How does a binder grip a surface where greasy side chains sit among amides and charges? This site on a bacterial KTSC domain-containing protein, made of helices and adjoining loops, poses that problem: covering its nonpolar atoms also takes water away from polar groups, which then need new partners. The binder is a nanobody of 124 residues. All structures and binding effects described here are computed predictions, with no laboratory measurement behind them.

Target sequence: MNWIETPESSNLTRFGYDKATHVLTVEFKNGGRYNYFDVPQPVFEQMKAAPSKGQFLAKTIKNNYRYARV

Starting nanobody: QVQLVESGGGMVQPGGSLRLSCAASGFTLDKFFMSWVRRAPGKGPEWVSTISTPEYPPSYADSVKGRFTISRDNAKNTLYLQMNSLKPEDTALYYCTAYPLGPRRSSYSGGLYWGQGTQVTVSS

Backbone model:
């Protein structure tokens, strides 16, 4: 899994995606780490393209996909 | 009933251009993540490009950036892929796919909608 660093984000440290399992992993600057399940590749690719990764996560991912703290 | 029908494929020489279309019925495009996916001979599916809401730029696979442009016409309910500077490795069956936006997508966890595909062949 390749990590994408988000130094511009006030909330996120980095995120990564596993194409085989469809799991998006997000690390927050407060140290929290979460897995989001059943995330299609197109959704991940739109997150990568989004101007604000944190706003994309909050608006498009958190309310639509099951997640668990790692 | 959701239907996606691709068209615009064909044979072109390297360096040529094609424009693919995907006519959608049974839903409106602006409620979905719309993608192009291709399957080359002997290979599994490869994501090419996605467009969703106007607030996000389209996304592209590295192999097609700068050469391909995804767009949509909501009035015609049609998705497009403009393909320029075509290479032999772009030869594939190209599919239009849709995955719903919004909170009710959890009922679709096992499915994307797919068209039947349109063949693109790049060969001298």
């Amino acid at each position: 899994m390749n990590w994408i660093e988000t130094p511009e984000s006030s909330n996120l440290t980095r995120f990564g995606y596993d194409k085989a399992t469809h799991v998006l992993t997000v690390e927050f600057k407060n140290g929290g780490r979460y897995n989001y399940f059943d995330v299609p590749q197109p959704v991940f690719e739109q997150m990568k393209a989004a101007p604000s990764k944190g706003q994309f996560l909050a608006k498009t991912i958190k309310n639509n996909y099951r997640y668990a703290r790692v | 009933q959701v239907q996606l029908v691709e068209s615009g494929g064909g044979m072109v020489q390297p360096g040529g251009s094609l424009r693919l279309s995907c006519a959608a019925s049974g839903f409106t495009l602006d409620k979905f993540f719309m993608s192009w996916v291709r399957r080359a001979p002997g290979k599994g599916p490869e994501w090419v490009s996605t467009i969703s809401t106007p607030e996000y730029p389209p996304s592209y696979a590295d192999s097609v950036k700068g050469r391909f442009t995804i767009s949509r016409d909501n009035a015609k309910n049609t998705l497009y892929l403009q393909m320029n500077s075509l290479k032999p490795e772009d030869t594939a069956l190209y599919y239009c796919t849709a995955y719903p936006l919004g909170p009710r997508r959890s009922s679709y966890s096992g499915g994307l909608y797919w068209g039947q595909g349109t063949q693109v062949t790049v060969s001298s």

Numbering runs sequentially along each chain, without an antibody scheme. At the start, the binder's CDR1 and CDR2 loops meet the helix carrying target Q46, framework W47 rests against target Q41 and E45, and Y99 in CDR3 covers target P40 and V43. Each mutant is made from, and compared with, the best design so far, called the parent sequence. Replacements are always in the binder.

Would S to A at position 35, with G to L at position 102, mature affinity? No, predicted affinity stays about flat, and neither is kept. In CDR1, A35 settles against target P42, which serine only grazes, while L102 in CDR3 merely brushes target N64, as glycine does. New contacts from binder Y99 to target P42 and binder S109 to target H22 bring no evident gain.

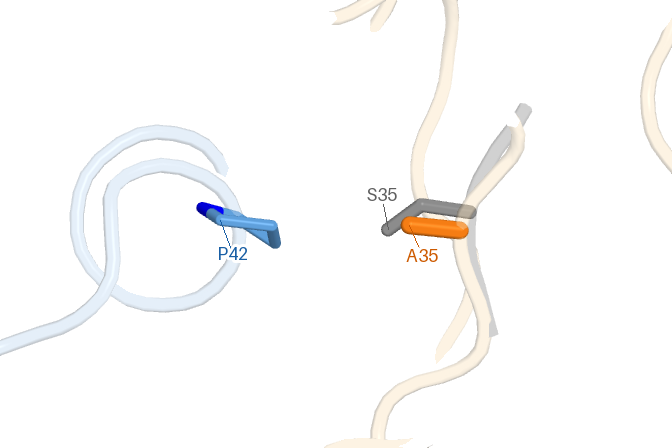
S to A at position 35 beside target P42, with the old side chain gray, the new one orange and target residues blue. The close-ups each come from a single predicted structure, whose polar contacts are dashed; the text goes by what most predictions agree on, which may be fewer bonds.

What binding outcome is expected from S to D at position 35? Binding is likely impaired. Serine lightly touches target P42, whereas the mutant has no reliably modelled placement. A charge may be costly beside that nonpolar ring.

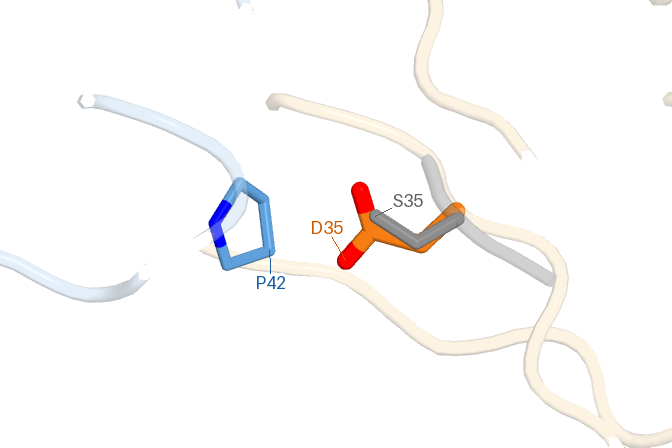
S to D at position 35, beside target P42.

True or false: L to I at position 29, with R to S at position 105, outperforms the parent sequence? True, as predicted, and both are carried forward. Position 29 in CDR1 has no lasting target contact either way. In CDR3, S105 grazes target N64 where arginine has no steady partner, and binder Y99 gains a hydrogen bond to target Y65. The loop may sit better, but neither replacement can be credited alone.

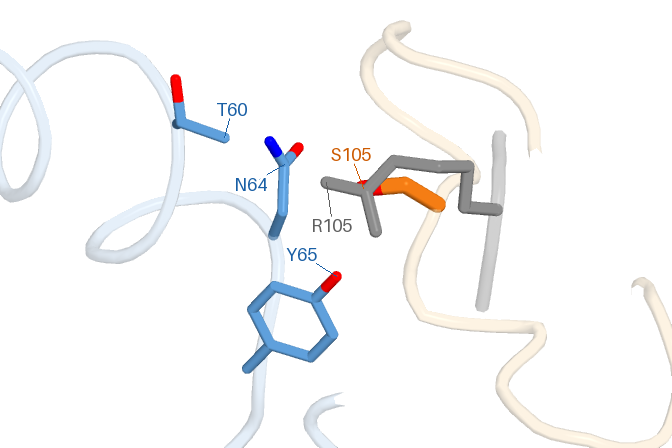
R to S at position 105, with target T60, N64 and Y65.

Is S to N at position 52 beneficial, detrimental or neutral? Strongly detrimental, by prediction. S52 in CDR2 lies against target Q46 and hydrogen-bonds to it; with asparagine, no convincing complex emerges. The longer amide can form hydrogen bonds too, but probably misfits this spacing.

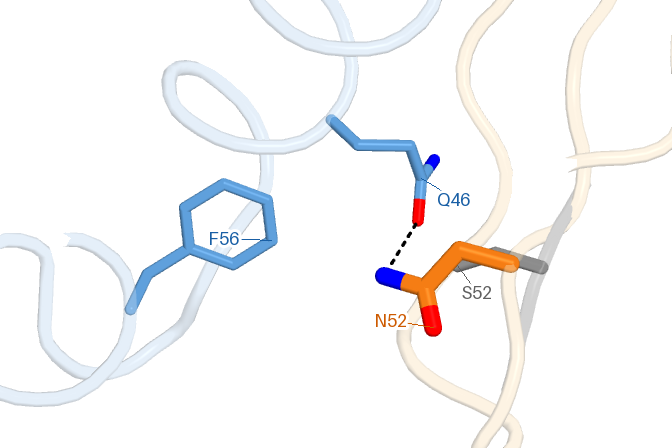
S to N at position 52, with target Q46 and F56.

Which binds more strongly, the parent sequence or the mutant with S to H at position 106? Neither; they look equivalent in the model, so serine stays. Its faint contacts with target N64 and Y65 vanish with histidine, suggesting that this CDR3 position contributes little.

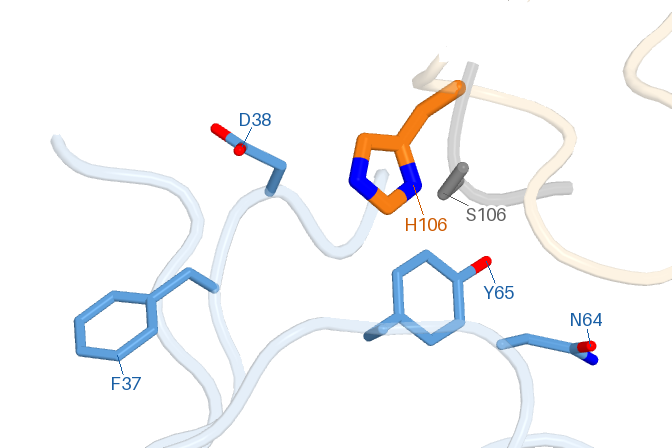
S to H at position 106, with target F37, D38, N64 and Y65.

How would S to I at position 59 change engagement with the target? It greatly weakens predicted engagement. S59 in CDR2 rests on target E45 and hydrogen-bonds to that residue's backbone and to target Q46. Isoleucine adds bulk and lacks the hydroxyl, which may explain why the mutant's placement is uncertain.

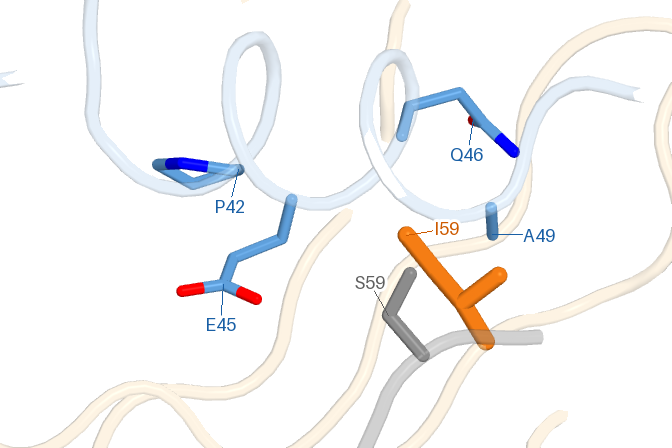
S to I at position 59, with target P42, E45, Q46 and A49.

Would S to N at position 35 count as affinity maturation? No, it erodes predicted affinity. Asparagine meets target P42 more fully than serine, but binder Y99 loses its hydrogen bond to target Y65. A larger polar group here may disturb its neighbours even without a charge.

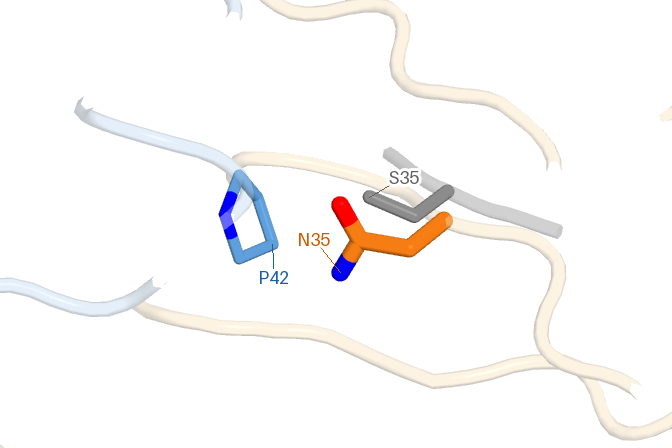
S to N at position 35, beside target P42.

What should be expected from G to K at position 111? Binding is likely improved, and K111 joins the parent sequence. Neither residue at this CDR3 position touches the target consistently, so the contacts do not explain the predicted gain.

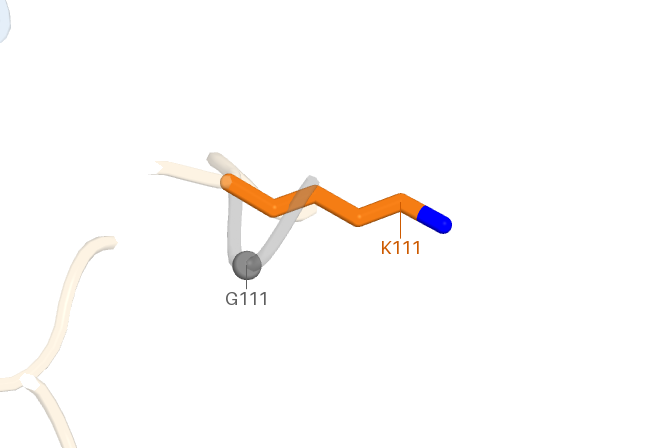
G to K at position 111, with no target residue near enough to draw.

True or false: S to T at position 59 beats the parent sequence? False, it is predicted to fall far short. Threonine touches target E45 and Q46 without serine's hydrogen bonds, and binder T50 and S52 lose their packing against target Q46. The hydroxyl survives, but the added methyl apparently spoils the fit.

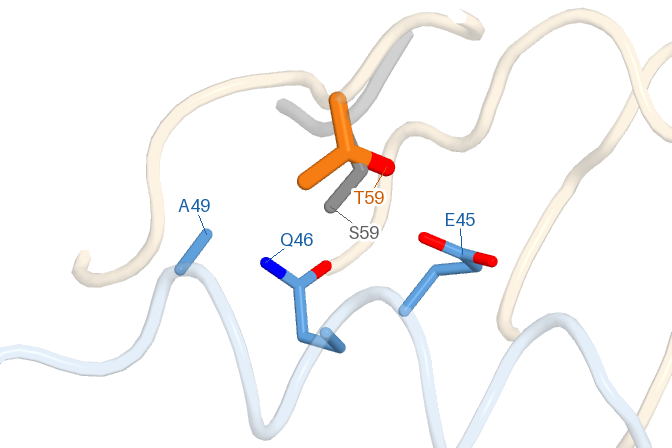
S to T at position 59, with target E45, Q46 and A49.

Which label suits F to M at position 33: beneficial, detrimental or neutral? Detrimental, by a large computed margin. The CDR1 ring lies across target V43, Q46 and T60, while the methionine mutant cannot be placed with confidence. A flexible chain seems a poor substitute for a broad, rigid face.

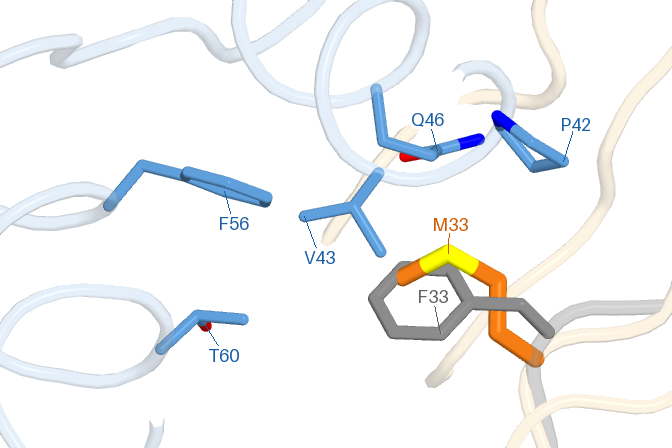
F to M at position 33, with target V43, Q46, T60 and neighbours.

Which ranks higher, the parent sequence or P to A at position 57 combined with S to F at position 106? The parent sequence is predicted to bind far more strongly. A57 in CDR2 keeps the backbone hydrogen bond to target Q46 but loses proline's contact with target A49. Position 106 has no steady contact before or after. Losing proline's packing and stiffness is a plausible cause, though that replacement is not tested alone.

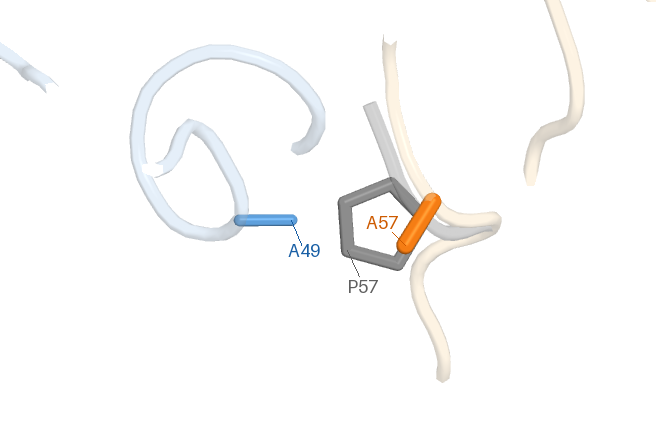
P to A at position 57, beside target A49.

What does T to Y at position 50 do to engagement? It sharply weakens modelled engagement. This CDR2 threonine fits against target P42 and Q46, and tyrosine leaves no dependable binding arrangement. The ring is probably too large for the space.

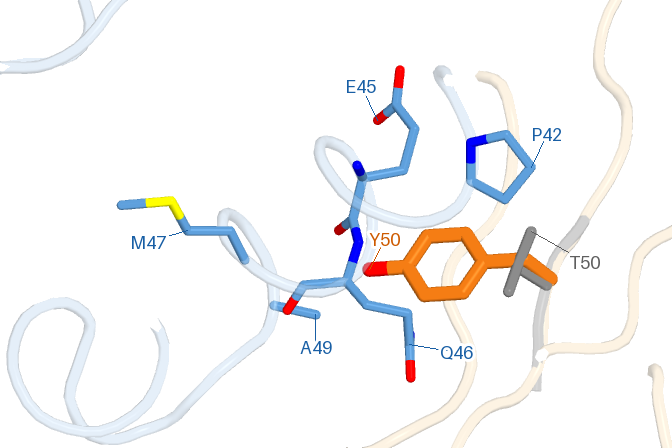
T to Y at position 50, overlaid on the parent's pose near target P42, E45 and Q46.

Would S to D at position 59, with S to A at position 106, mature affinity? No, predicted affinity drops steeply, and the mutant's position on the target is unresolved. S106 has no regular contact to lose, whereas aspartate would replace the hydrogen-bonding S59 with a negative charge near target E45. That makes position 59 the likelier cause, although the pair changes together.

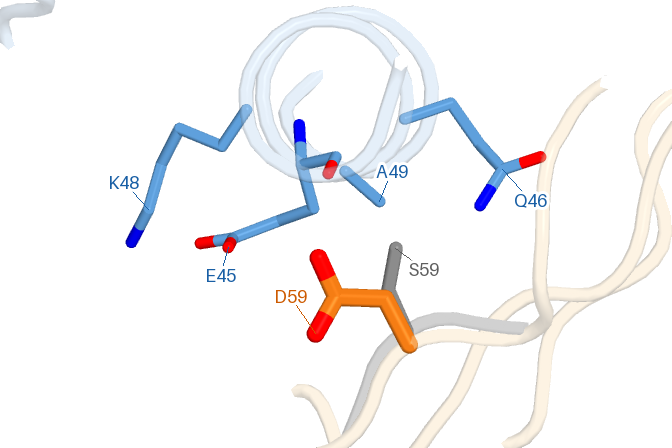
S to D at position 59, overlaid on the parent's pose near target E45, Q46, K48 and A49.

What is the expected result of P to F at position 57 plus S to H at position 59? Binding is likely much impaired, and no trustworthy complex is modelled. Bulky rings replace both the proline against target A49 and the serine bonded to target E45 and Q46. Crowding is plausible, but their shares cannot be separated.

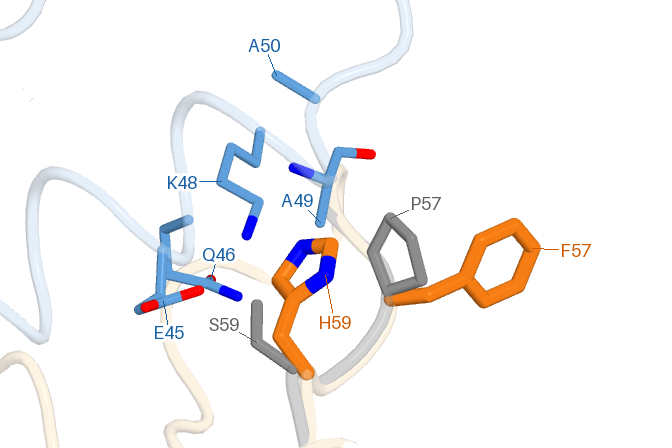
P to F at position 57 and S to H at position 59, overlaid on the parent's pose near target E45, Q46 and A49.

True or false: G to N at position 102 outperforms the parent sequence? True in the prediction, and N102 is kept. Like glycine, it only skims target N64, but binder P103 and R104 now rest against that residue. Asparagine may favor a CDR3 shape that brings them closer, an effect not seen in the earlier mutant carrying leucine here.

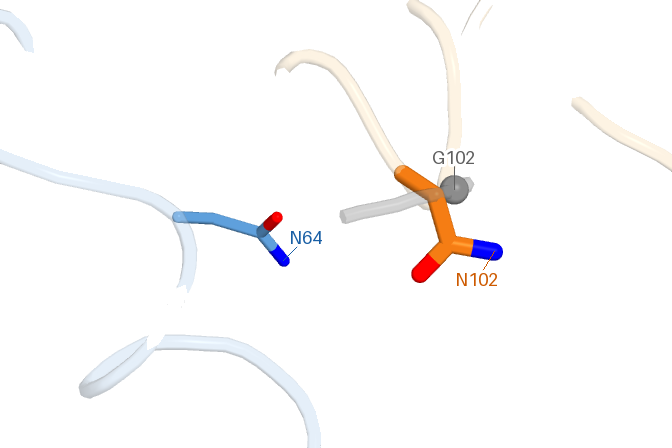
G to N at position 102, beside target N64.

Does S to G at position 107 count as beneficial, detrimental or neutral? Neutral, as computed, so serine remains. Neither residue holds a target contact, and this part of CDR3 appears to tolerate losing its side chain.

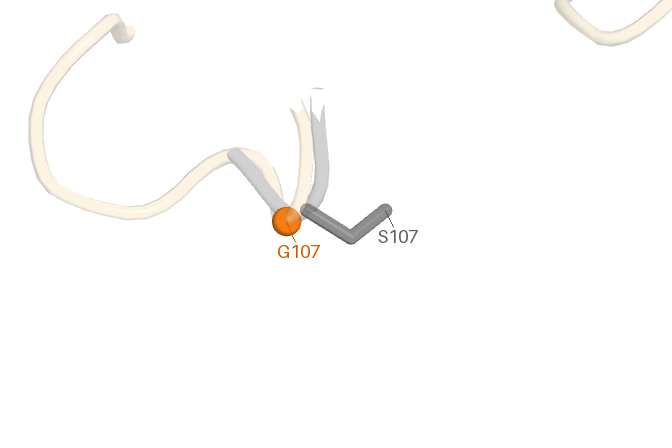
S to G at position 107, with no target residue within drawing range.

Which is the stronger binder, the mutant with Y to F at position 56 or the parent sequence? The prediction favors the parent sequence. Binder Y56 in CDR2 lies against target A50, P51 and F56; phenylalanine loses target P51 and keeps the rest. The hydroxyl may help seat the ring, although it shows no hydrogen bond to the target.

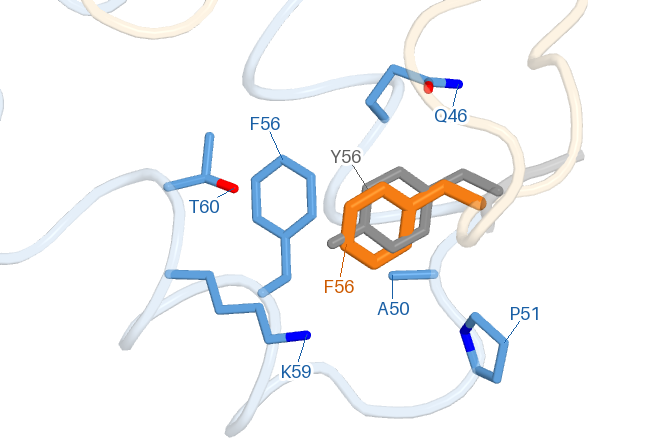
Y to F at position 56, with target A50, P51, F56 and neighbours.

How would Y to H at position 99, with S to Y at position 109, alter engagement? The pair weakens predicted engagement. H99 retains the contact with target P40 and the hydrogen bond to target Y65, but stops packing against target V43 and Y65. Position 109, also in CDR3, has no stable contact either way. The smaller ring at 99 may be responsible, though it is not isolated.

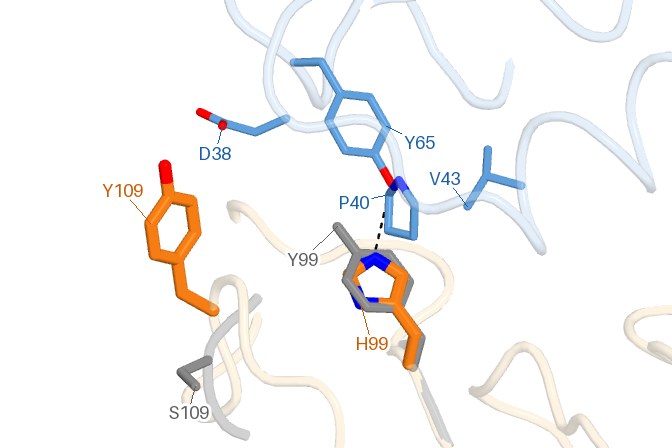
Y to H at position 99 and S to Y at position 109, with target D38, P40, V43 and Y65.

Is T to H at position 50 an affinity-maturing change? No, it severely erodes computed affinity. Threonine's fit against target P42 and Q46 gives way to an uncertain placement. As with tyrosine, there seems to be too little room for a ring.

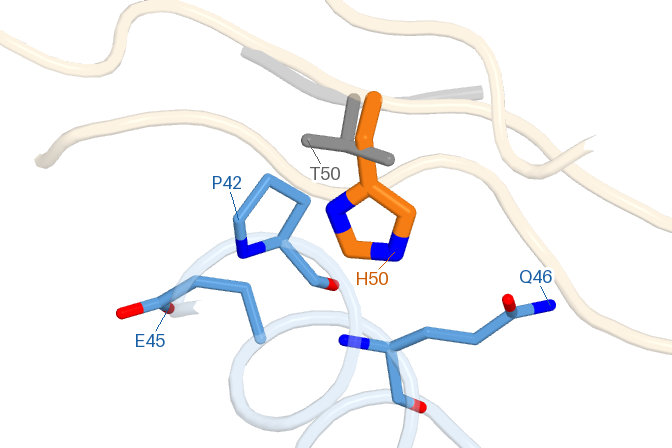
T to H at position 50, overlaid on the parent's pose near target P42, E45 and Q46.

The best design overall carries L to I at position 29, G to N at position 102, R to S at position 105 and G to K at position 111. It is predicted to bind far better than the start, with a confidently modelled interface.

Final nanobody: QVQLVESGGGMVQPGGSLRLSCAASGFTIDKFFMSWVRRAPGKGPEWVSTISTPEYPPSYADSVKGRFTISRDNAKNTLYLQMNSLKPEDTALYYCTAYPLNPRSSSYSGKLYWGQGTQVTVSS

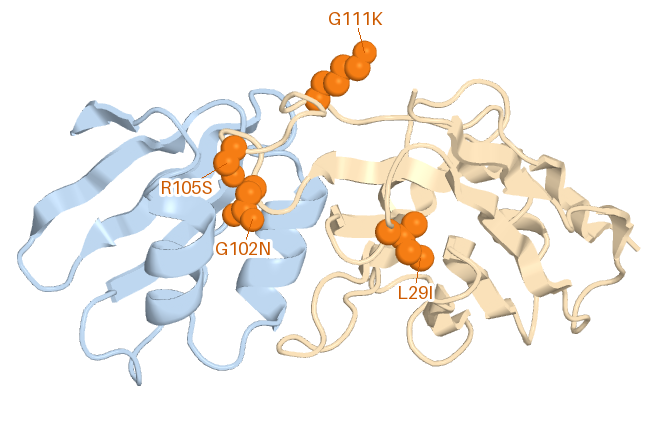
The whole final complex, with the target pale blue, the binder pale orange and side chains that differ from the start as orange spheres.

For this target, the predictions favor compact binder residues around target Q46: hydrogen-bonding serines at 52 and 59, threonine at 50 and probably proline at 57. Around them they favor broad aromatic faces, with F33, Y56 and probably Y99 preferred to the alternatives tried. Binder W47 and the salt bridge from binder E55 to target K59 also belong to the interface, though neither is varied.

The predictions disfavor added bulk at binder positions 50, 52 and 59, even a single methyl at 59, and larger polar groups at 35. They leave more freedom in CDR3 beyond Y99, where the favored N102, S105 and K111 make little or no direct contact, and where a loop that draws closer to target N64 and Y65 accompanies better predicted binding.